The site on this target, a DUF2513 domain-containing protein from Bacillaceae, posed a problem of mixed chemistry. Acidic residues, costly to bury without a partner, lay among basic ones, an exposed tryptophan and aliphatic side chains, mostly on helices. The binder was a 126-residue nanobody, numbered sequentially rather than by an antibody scheme. Nothing was measured: all structures and outcomes were computational predictions.

Target sequence: MKLNHDCVRALLLVVEDDTSGGYLFLRHLKAAPSLSAYSDDEILYTASKLREAGFVHAKPVRGSNKIMDMVISEITWEGHEFLDNIRDHKVWKATKEATSKVASTSITIVADVAKSYISKKLGLS

Starting nanobody: QVQLQESGGGLVQAGGSLTLSCAVSGLTDSTIALGWFRQAPGKEREFVAAIRLKRGRTYYTDSVKGRFTISRDNAKNTVFLQMNSLKPEDTAVYYCAAKVYIFAASGGLRAVIWYWGQGTQVTVSS

Predicted structure:
Amino acid sequence: MKLNHDCVRALLLVVEDDTSGGYLFLRHLKAAPSLSAYSDDEILYTASKLREAGFVHAKPVRGSNKIMDMVISEITWEGHEFLDNIRDHKVWKATKEATSKVASTSITIVADVAKSYISKKLGLS
Amino acid sequence: QVQLQESGGGLVQAGGSLTLSCAVSGLTDSTIALGWFRQAPGKEREFVAAIRLKRGRTYYTDSVKGRFTISRDNAKNTVFLQMNSLKPEDTAVYYCAAKVYIFAASGGLRAVIWYWGQGTQVTVSS
């Protein structure tokens, strides 16, 4: 499955906005309007890639040999640094355009591009 | 503009404790987090601890987890760093810091930057 970067951003925003104080399961993520267009498999894949990148603390729930749920407890410090950079819509659009030109679609590459764009706009442009 | 003033640094023996304080003024809705960085001689400034203002979540670099505690007194706009079980490698200048969104007057430009205070020296002797 190909990583959908818009799903990455939307998922982080949903986790950040959650006021329940508890863990977020797939059923909670699906209920968010901003995630309603993504399939269960796409949401789970996105959450697993965020976990692998170190941007969220989460635990997979496995059945047989398949991830059935992801239990998200929090956004990490690194996840917040990424989200803070990409929250601005203009930064996000520019980041997606720049990353479309590289072979890798990894979250860490997207994060590096967003950080570089902000640095350039502040001091070098 | 955010202003930050650290206090509480000093000389302490290894295994000892110290509390740093930071008086913060000029907070706005654009202030995202408050925290502490440190810089040892000949090294780059490194992240130590932070508290995000929206929900009060705290974060620590691995080397200080379980020994350092960041806290905030909302009524006085003061941030604290309680440092326990201090080690010689904790010796550094400690900077209070604020993470802030910057908005352009034309509206659309976003920047995310850290402001730092002047720093306070912490020296841990063996």
């Amino acid at each position: 499955m190909k990583l959908n970067h818009d799903c990455v951003r939307a998922l982080l925003l949903v986790v950040e906005d959650d006021t329940s104080g508890g863990y977020l399961f797939l059923r909670h993520l699906k209920a968010a309007p901003s995630l309603s267009a993504y399939s269960d498999d796409e949401i789970l894949y996105t959450a697993s890639k965020l976990r692998e990148a170190g941007f969220v603390h989460a635990k997979p729930v496995r059945g047989s040999n398949k991830i059935m749920d992801m239990v998200i407890s929090e956004i990490t410090w690194e996840g917040h640094e990424f989200l803070d950079n990409i929250r601005d819509h203009k930064v996000w659009k520019a980041t997606k355009e720049a990353t479309s030109k590289v072979a890798s679609t990894s979250i860490t590459i997207v994060a590096d591009v967003a950080k570089s764009y902000i640095s350039k706009k502040l001091g070098l442009s | 503009q955010v202003q930050l003033q650290e206090s509480g640094g000093g000389l302490v023996q290894a295994g000892g404790s110290l509390t740093l304080s930071c008086a913060v003024s000029g907070l706005t809705d654009s202030t995202i987090a408050l925290g502490w960085f440190r810089q040892a001689p000949g090294k780059e400034r490194e992240f130590v601890a932070a508290i995000r203002l929206k929900r009060g979540r705290t974060y620590y670099t691995d080397s200080v987890k379980g020994r350092f505690t960041i806290s905030r007194d909302n009524a006085k706009n003061t941030v604290f760093l309680q440092m326990n079980s201090l080690k010689p490698e904790d010796t550094a200048v400690y900077y209070c810091a604020a993470k802030v969104y910057i908005f352009a007057a034309s509206g659309g430009l976003r920047a995310v930057i850290w402001y730092w205070g002047q720093g306070t020296q912490v020296t841990v002797s063996s």

In the starting complex, the binder's CDR2 residues R52 and K54 paired with target acids, while R55 hydrogen-bonded to the target backbone. Binder F47, A50, Y59 and W114 gathered around target W77, and I32, K99 and Y101 met target D84. Each mutant was made from the best design so far and compared with it.

## Mutant 1: K99R, Y101F, V112R

These CDR3 changes ranked lower and were dropped. K99 had formed a salt bridge with target D84, Y101 had hydrogen-bonded to the target's D84 backbone and R87, and V112 had grazed the surface nearby. The mutant could not be placed reliably, so no single change could be blamed.

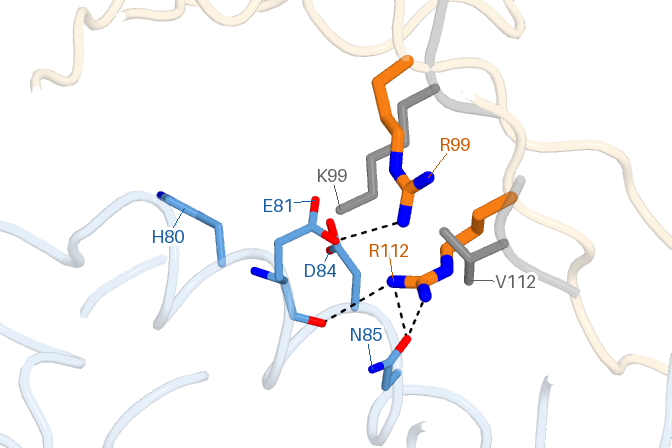
V112R and K99R near target H80, E81, D84 and N85, with old side chains gray, new ones orange and target residues blue. Throughout, dashed lines are the polar contacts of just the one model drawn; a bond that most other predictions lack is treated as absent in the text.

## Mutant 2: Y59H, G108W, I113Y

By the model, this mutant was less likely to bind, and it was discarded. Y59 in CDR2 had rested against target T76, W77 and H80, whereas G108 and I113 in CDR3 made only glancing contact. With its position on the target uncertain, the smaller ring at 59 and the added CDR3 bulk both remained suspects.

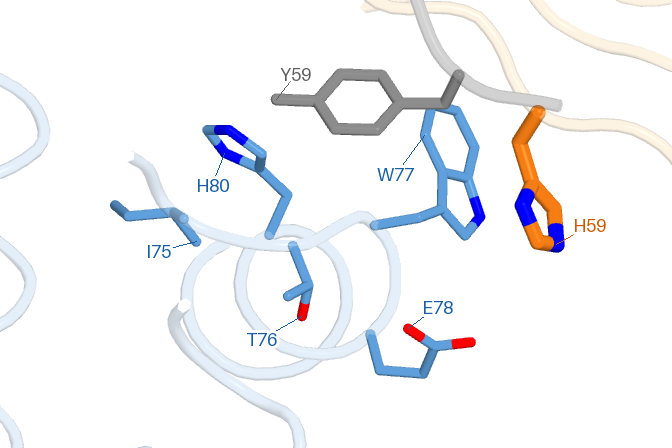
Y59H beside target I75, T76, W77, E78 and H80.

## Mutant 3: R110I

R110I in CDR3 was predicted to diminish binding and was not kept. The arginine had no consistent target partner, and the mutant gave no trustworthy complex, so contacts did not explain the loss.

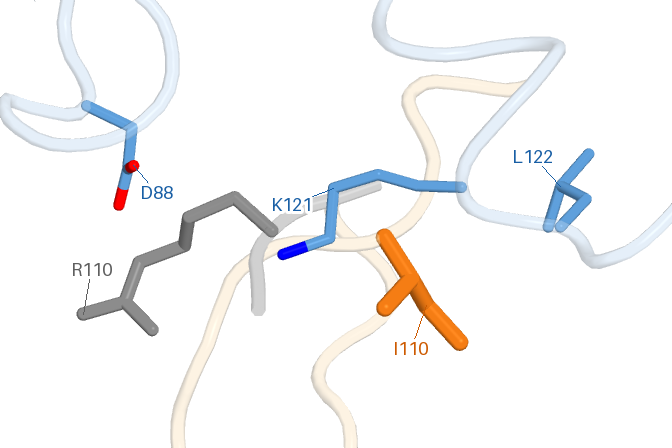
R110I with target D88, K121 and L122.

## Mutant 4: I32Q, R52Q, L109K

This combination ranked lower and was set aside. I32 in CDR1 had touched target D84, L109 in CDR3 had brushed target K121, and R52 had formed salt bridges to target E16 and D84. No dependable placement emerged. Removing the charge at 52 was a plausible cause, though not an isolated one.

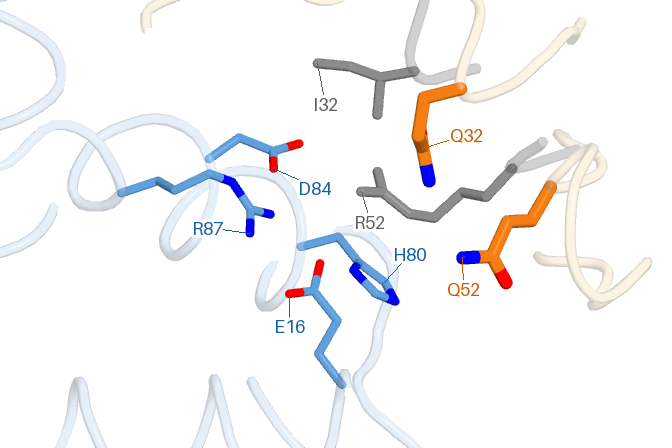
R52Q and I32Q near target E16, H80, D84 and R87.

## Mutant 5: R55M

R55M in CDR2 left the ranking about level, so arginine stayed. Hydrogen bonds to the backbone of target E16, D17 and D18 gave way to methionine contacts with target D18 and T19, and binder Y101 settled against target R87. The new packing may have offset the lost bonds.

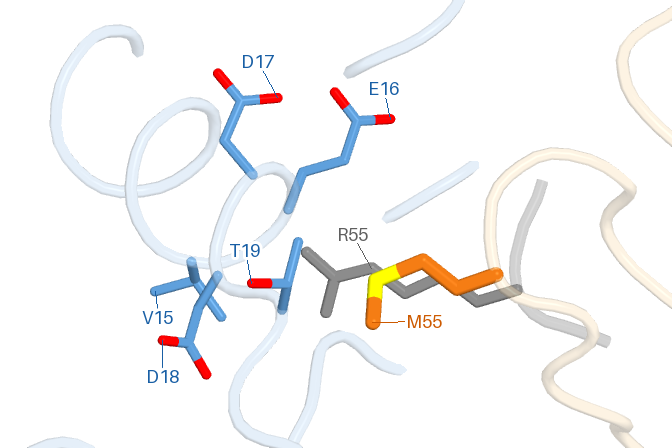
R55M alongside target V15, E16, D17, D18 and T19.

## Mutant 6: R52H

Binding was predicted to weaken with R52H, which was rejected. The mutant's placement was unreliable. Histidine, shorter and mostly neutral, probably could not span target E16 and D84 as arginine had while also hydrogen-bonding to target H80.

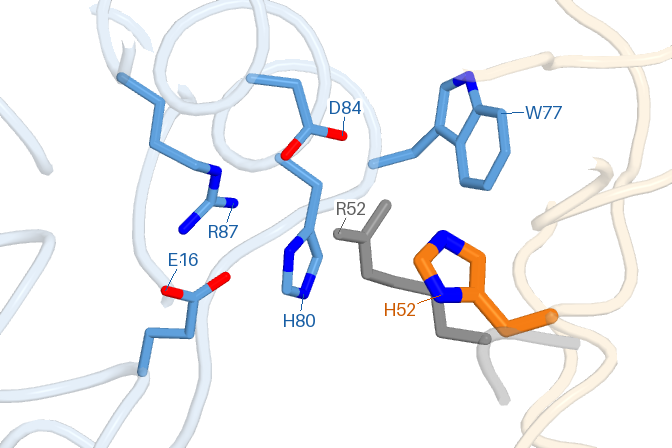
R52H among target E16, W77, H80, D84 and R87.

## Mutant 7: Y59F, G108P, R110S

This mutant ranked far higher and became the best design so far. F59 kept the ring contacts with target T76, W77 and H80 but lost tyrosine's hydrogen bonds to target I75 and H80. Positions 108 and 110, previously almost unengaged, now lay against target K90 and D88 respectively, each making a backbone hydrogen bond.

Binder K99 gained a salt bridge to target E81 and L109 reached target V91, while I32 and Y101 loosened from target D84. A better-seated CDR3 may have been responsible, but the credit belonged to the three changes together.

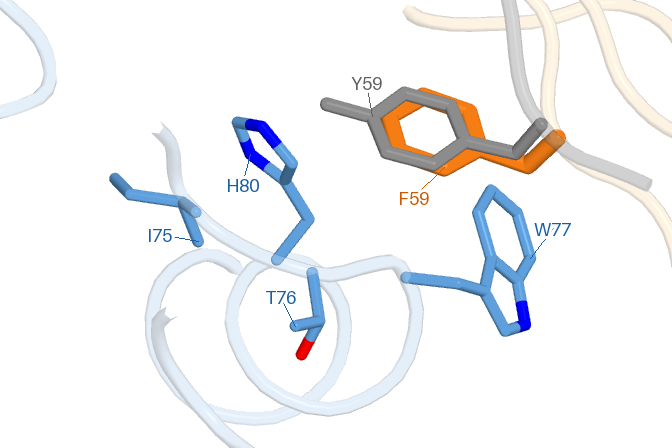
Y59F with target I75, T76, W77 and H80.

## Mutant 8: K99Y

K99Y made the design far less likely to bind, by the model, and lysine was retained. It had paired with both E81 and D84 of the target, which a neutral ring could not do. That probably explained the drop, although the mutant yielded no reliable complex to inspect.

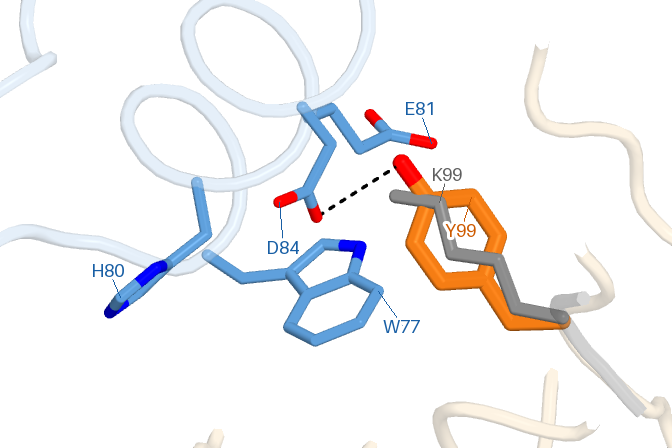
K99Y near target W77, H80, E81 and D84.

## Mutant 9: I32M

The ranking fell with I32M, and it was not adopted. Methionine made fuller contact with target D84, which isoleucine by then only skimmed. The contacts offered no clear reason for the fall; touching more of the target was evidently not enough.

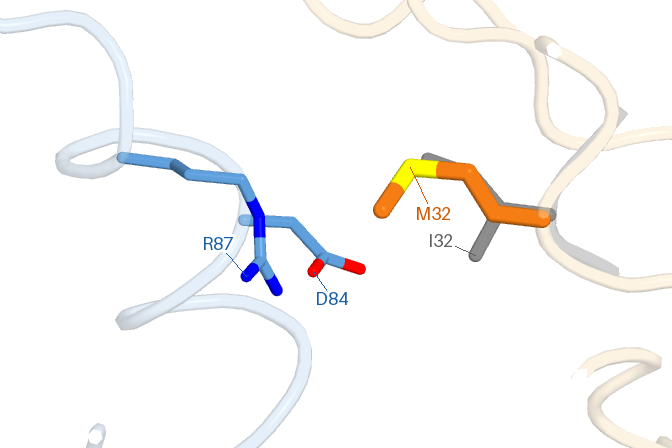
I32M beside target D84 and R87.

## Mutant 10: V112P

V112P was predicted to boost binding greatly and was carried forward. Valine had leaned on target D84, and proline covered both D84 and N85. Binder S106 gained a hydrogen bond to the backbone of target K121, L109 met target Y117, and I32 returned to target D84.

In exchange, the K99 bridge to target E81 disappeared, and P108 and S110 packed less closely. Proline restricts the backbone, so it may have held CDR3 in a shape suited to these helices.

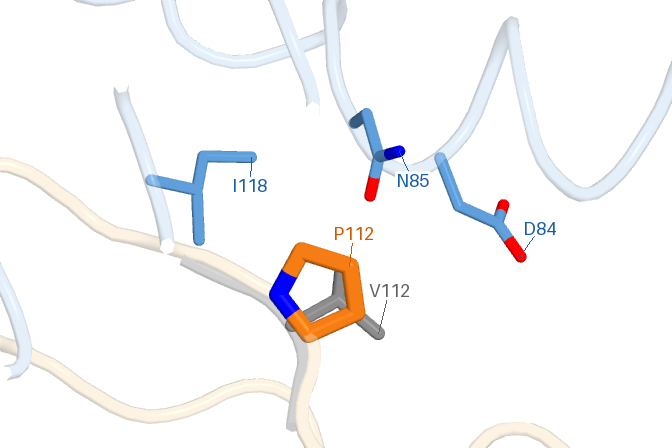
V112P with target D84, N85 and I118.

## Mutant 11: W114R

With W114R in CDR3, the design ranked higher and became the best design so far. Tryptophan's contact with target W77 was traded for a salt bridge to target E81, and K99 regained its own bridge to that residue. The acid apparently offered more than the ring here, perhaps because binder F47, A50 and F59 still covered target W77.

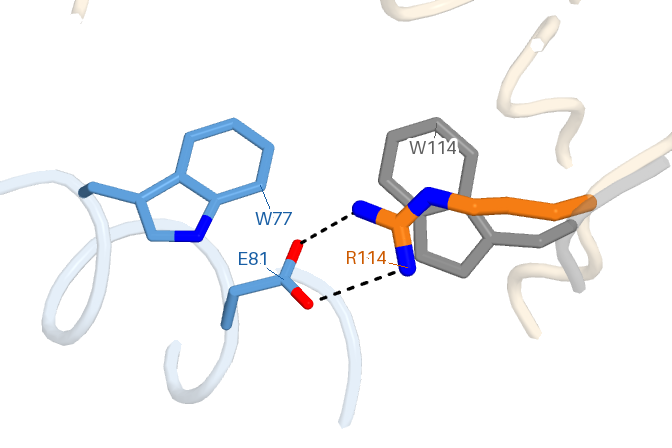
W114R near target W77 and E81.

## Mutant 12: Y101D

A large predicted loss of binding followed Y101D, which was discarded. Tyrosine had only lightly touched target D84, R87 and D88, and aspartate found no steady partner. Binder I32, S106 and P108 also lost contacts. Repulsion from the two target aspartates may have displaced the loop.

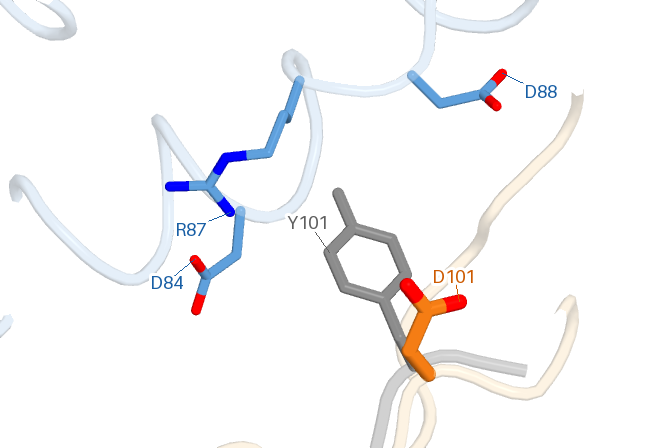
Y101D with target D84, R87 and D88.

## Mutant 13: R52Y

R52Y ranked far lower, so arginine remained. Tyrosine lay against target W77 and H80 and hydrogen-bonded to target D84, but both salt bridges vanished. Binder Y101 and L109 each gained a contact, while R55 and K99 each lost one. Together with R52H, this suggested that a long, positive side chain mattered here, despite the nearby like charge of target R87.

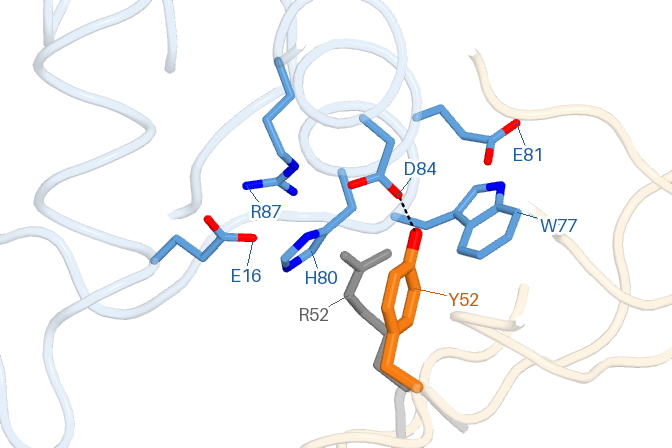
R52Y among target E16, W77, H80, E81, D84 and R87.

## Mutant 14: R57V, Y101R, I102D

The model rated this mutant far less likely to bind, and it was dropped. R57 in CDR2 had paired with target E74 and bonded to the target's I75 backbone, I102 in CDR3 had contacted target L122, and Y101 had been marginal. No credible placement was found. Losing a salt bridge or putting an acid beside leucine could each have hurt, but the changes were not separated.

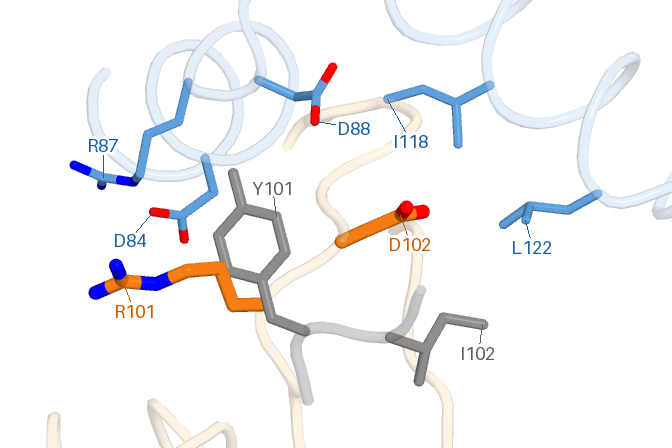
Y101R and I102D, laid onto the earlier design's pose, with target D84, R87, D88, I118 and L122.

## Mutant 15: Y101S

Predicted binding was essentially unchanged by Y101S, and tyrosine stayed. Serine gave up the faint contacts with target D84, R87 and D88 and made no lasting ones. The ring thus seemed dispensable, pointing to negative charge as the likelier problem with Y101D.

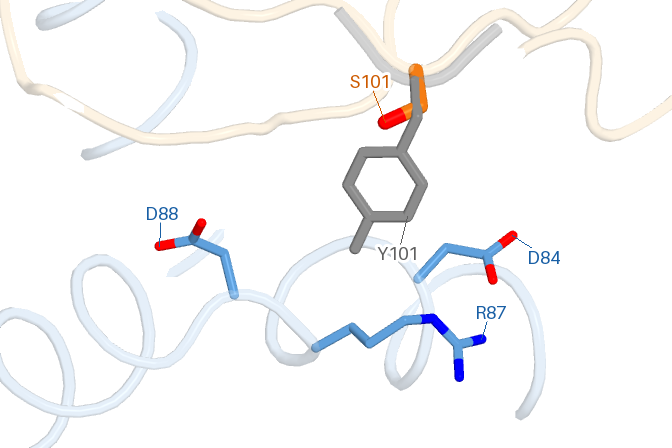
Y101S near target D84, R87 and D88.

## Mutant 16: P108S, L109F, P112L

These CDR3 changes ranked far lower and were not kept. S108 lost proline's backbone hydrogen bond to target K90, and L112 kept target D84 but not N85. F109 touched more of the target than leucine had, adding K90, I118 and L122 while leaving Y117. Binder I32 and A111 lost contacts too. Removing both prolines may have loosened the loop, though the larger ring could also have shifted it.

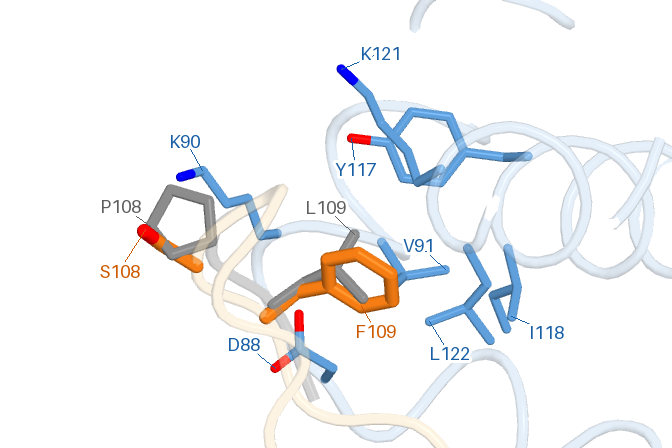
L109F and P108S with target D88, K90, V91, Y117, I118, K121 and L122.

## The resulting design

Mutant 11 was the best overall, carrying Y59F, G108P, R110S, V112P and W114R. It ranked far higher than the start, and its interface was predicted with confidence.

Final nanobody: QVQLQESGGGLVQAGGSLTLSCAVSGLTDSTIALGWFRQAPGKEREFVAAIRLKRGRTFYTDSVKGRFTISRDNAKNTVFLQMNSLKPEDTAVYYCAAKVYIFAASGPLSAPIRYWGQGTQVTVSS

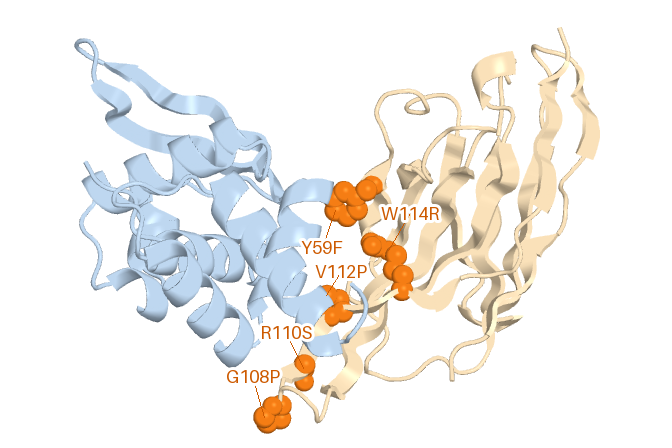
The whole final complex, with the target pale blue, the binder pale orange and side chains that differ from the start as orange spheres.

## What the target wants

The predictions favored positive side chains facing the target's acids: binder R52 for E16 and D84, K99 for E81 and D84, and R114 for E81. Binder R57 paired with target E74 but was never changed alone. Nonpolar F47, A50 and F59 covered target W77.

In CDR3, the predictions favored proline at 112 and, as a group with F59, P108 and S110, whose backbones bonded to target K90 and D88. Aliphatic I102, L109 and A111 met the target patch of V91, Y117, I118, K121 and L122. Binder position 55 tolerated methionine, and 101 tolerated serine.

The predictions argued against neutral rings at binder positions 52 and 99, an acid at 101, methionine at 32 and isoleucine at 110. Above all, they discouraged trading the central salt bridges for extra surface contact.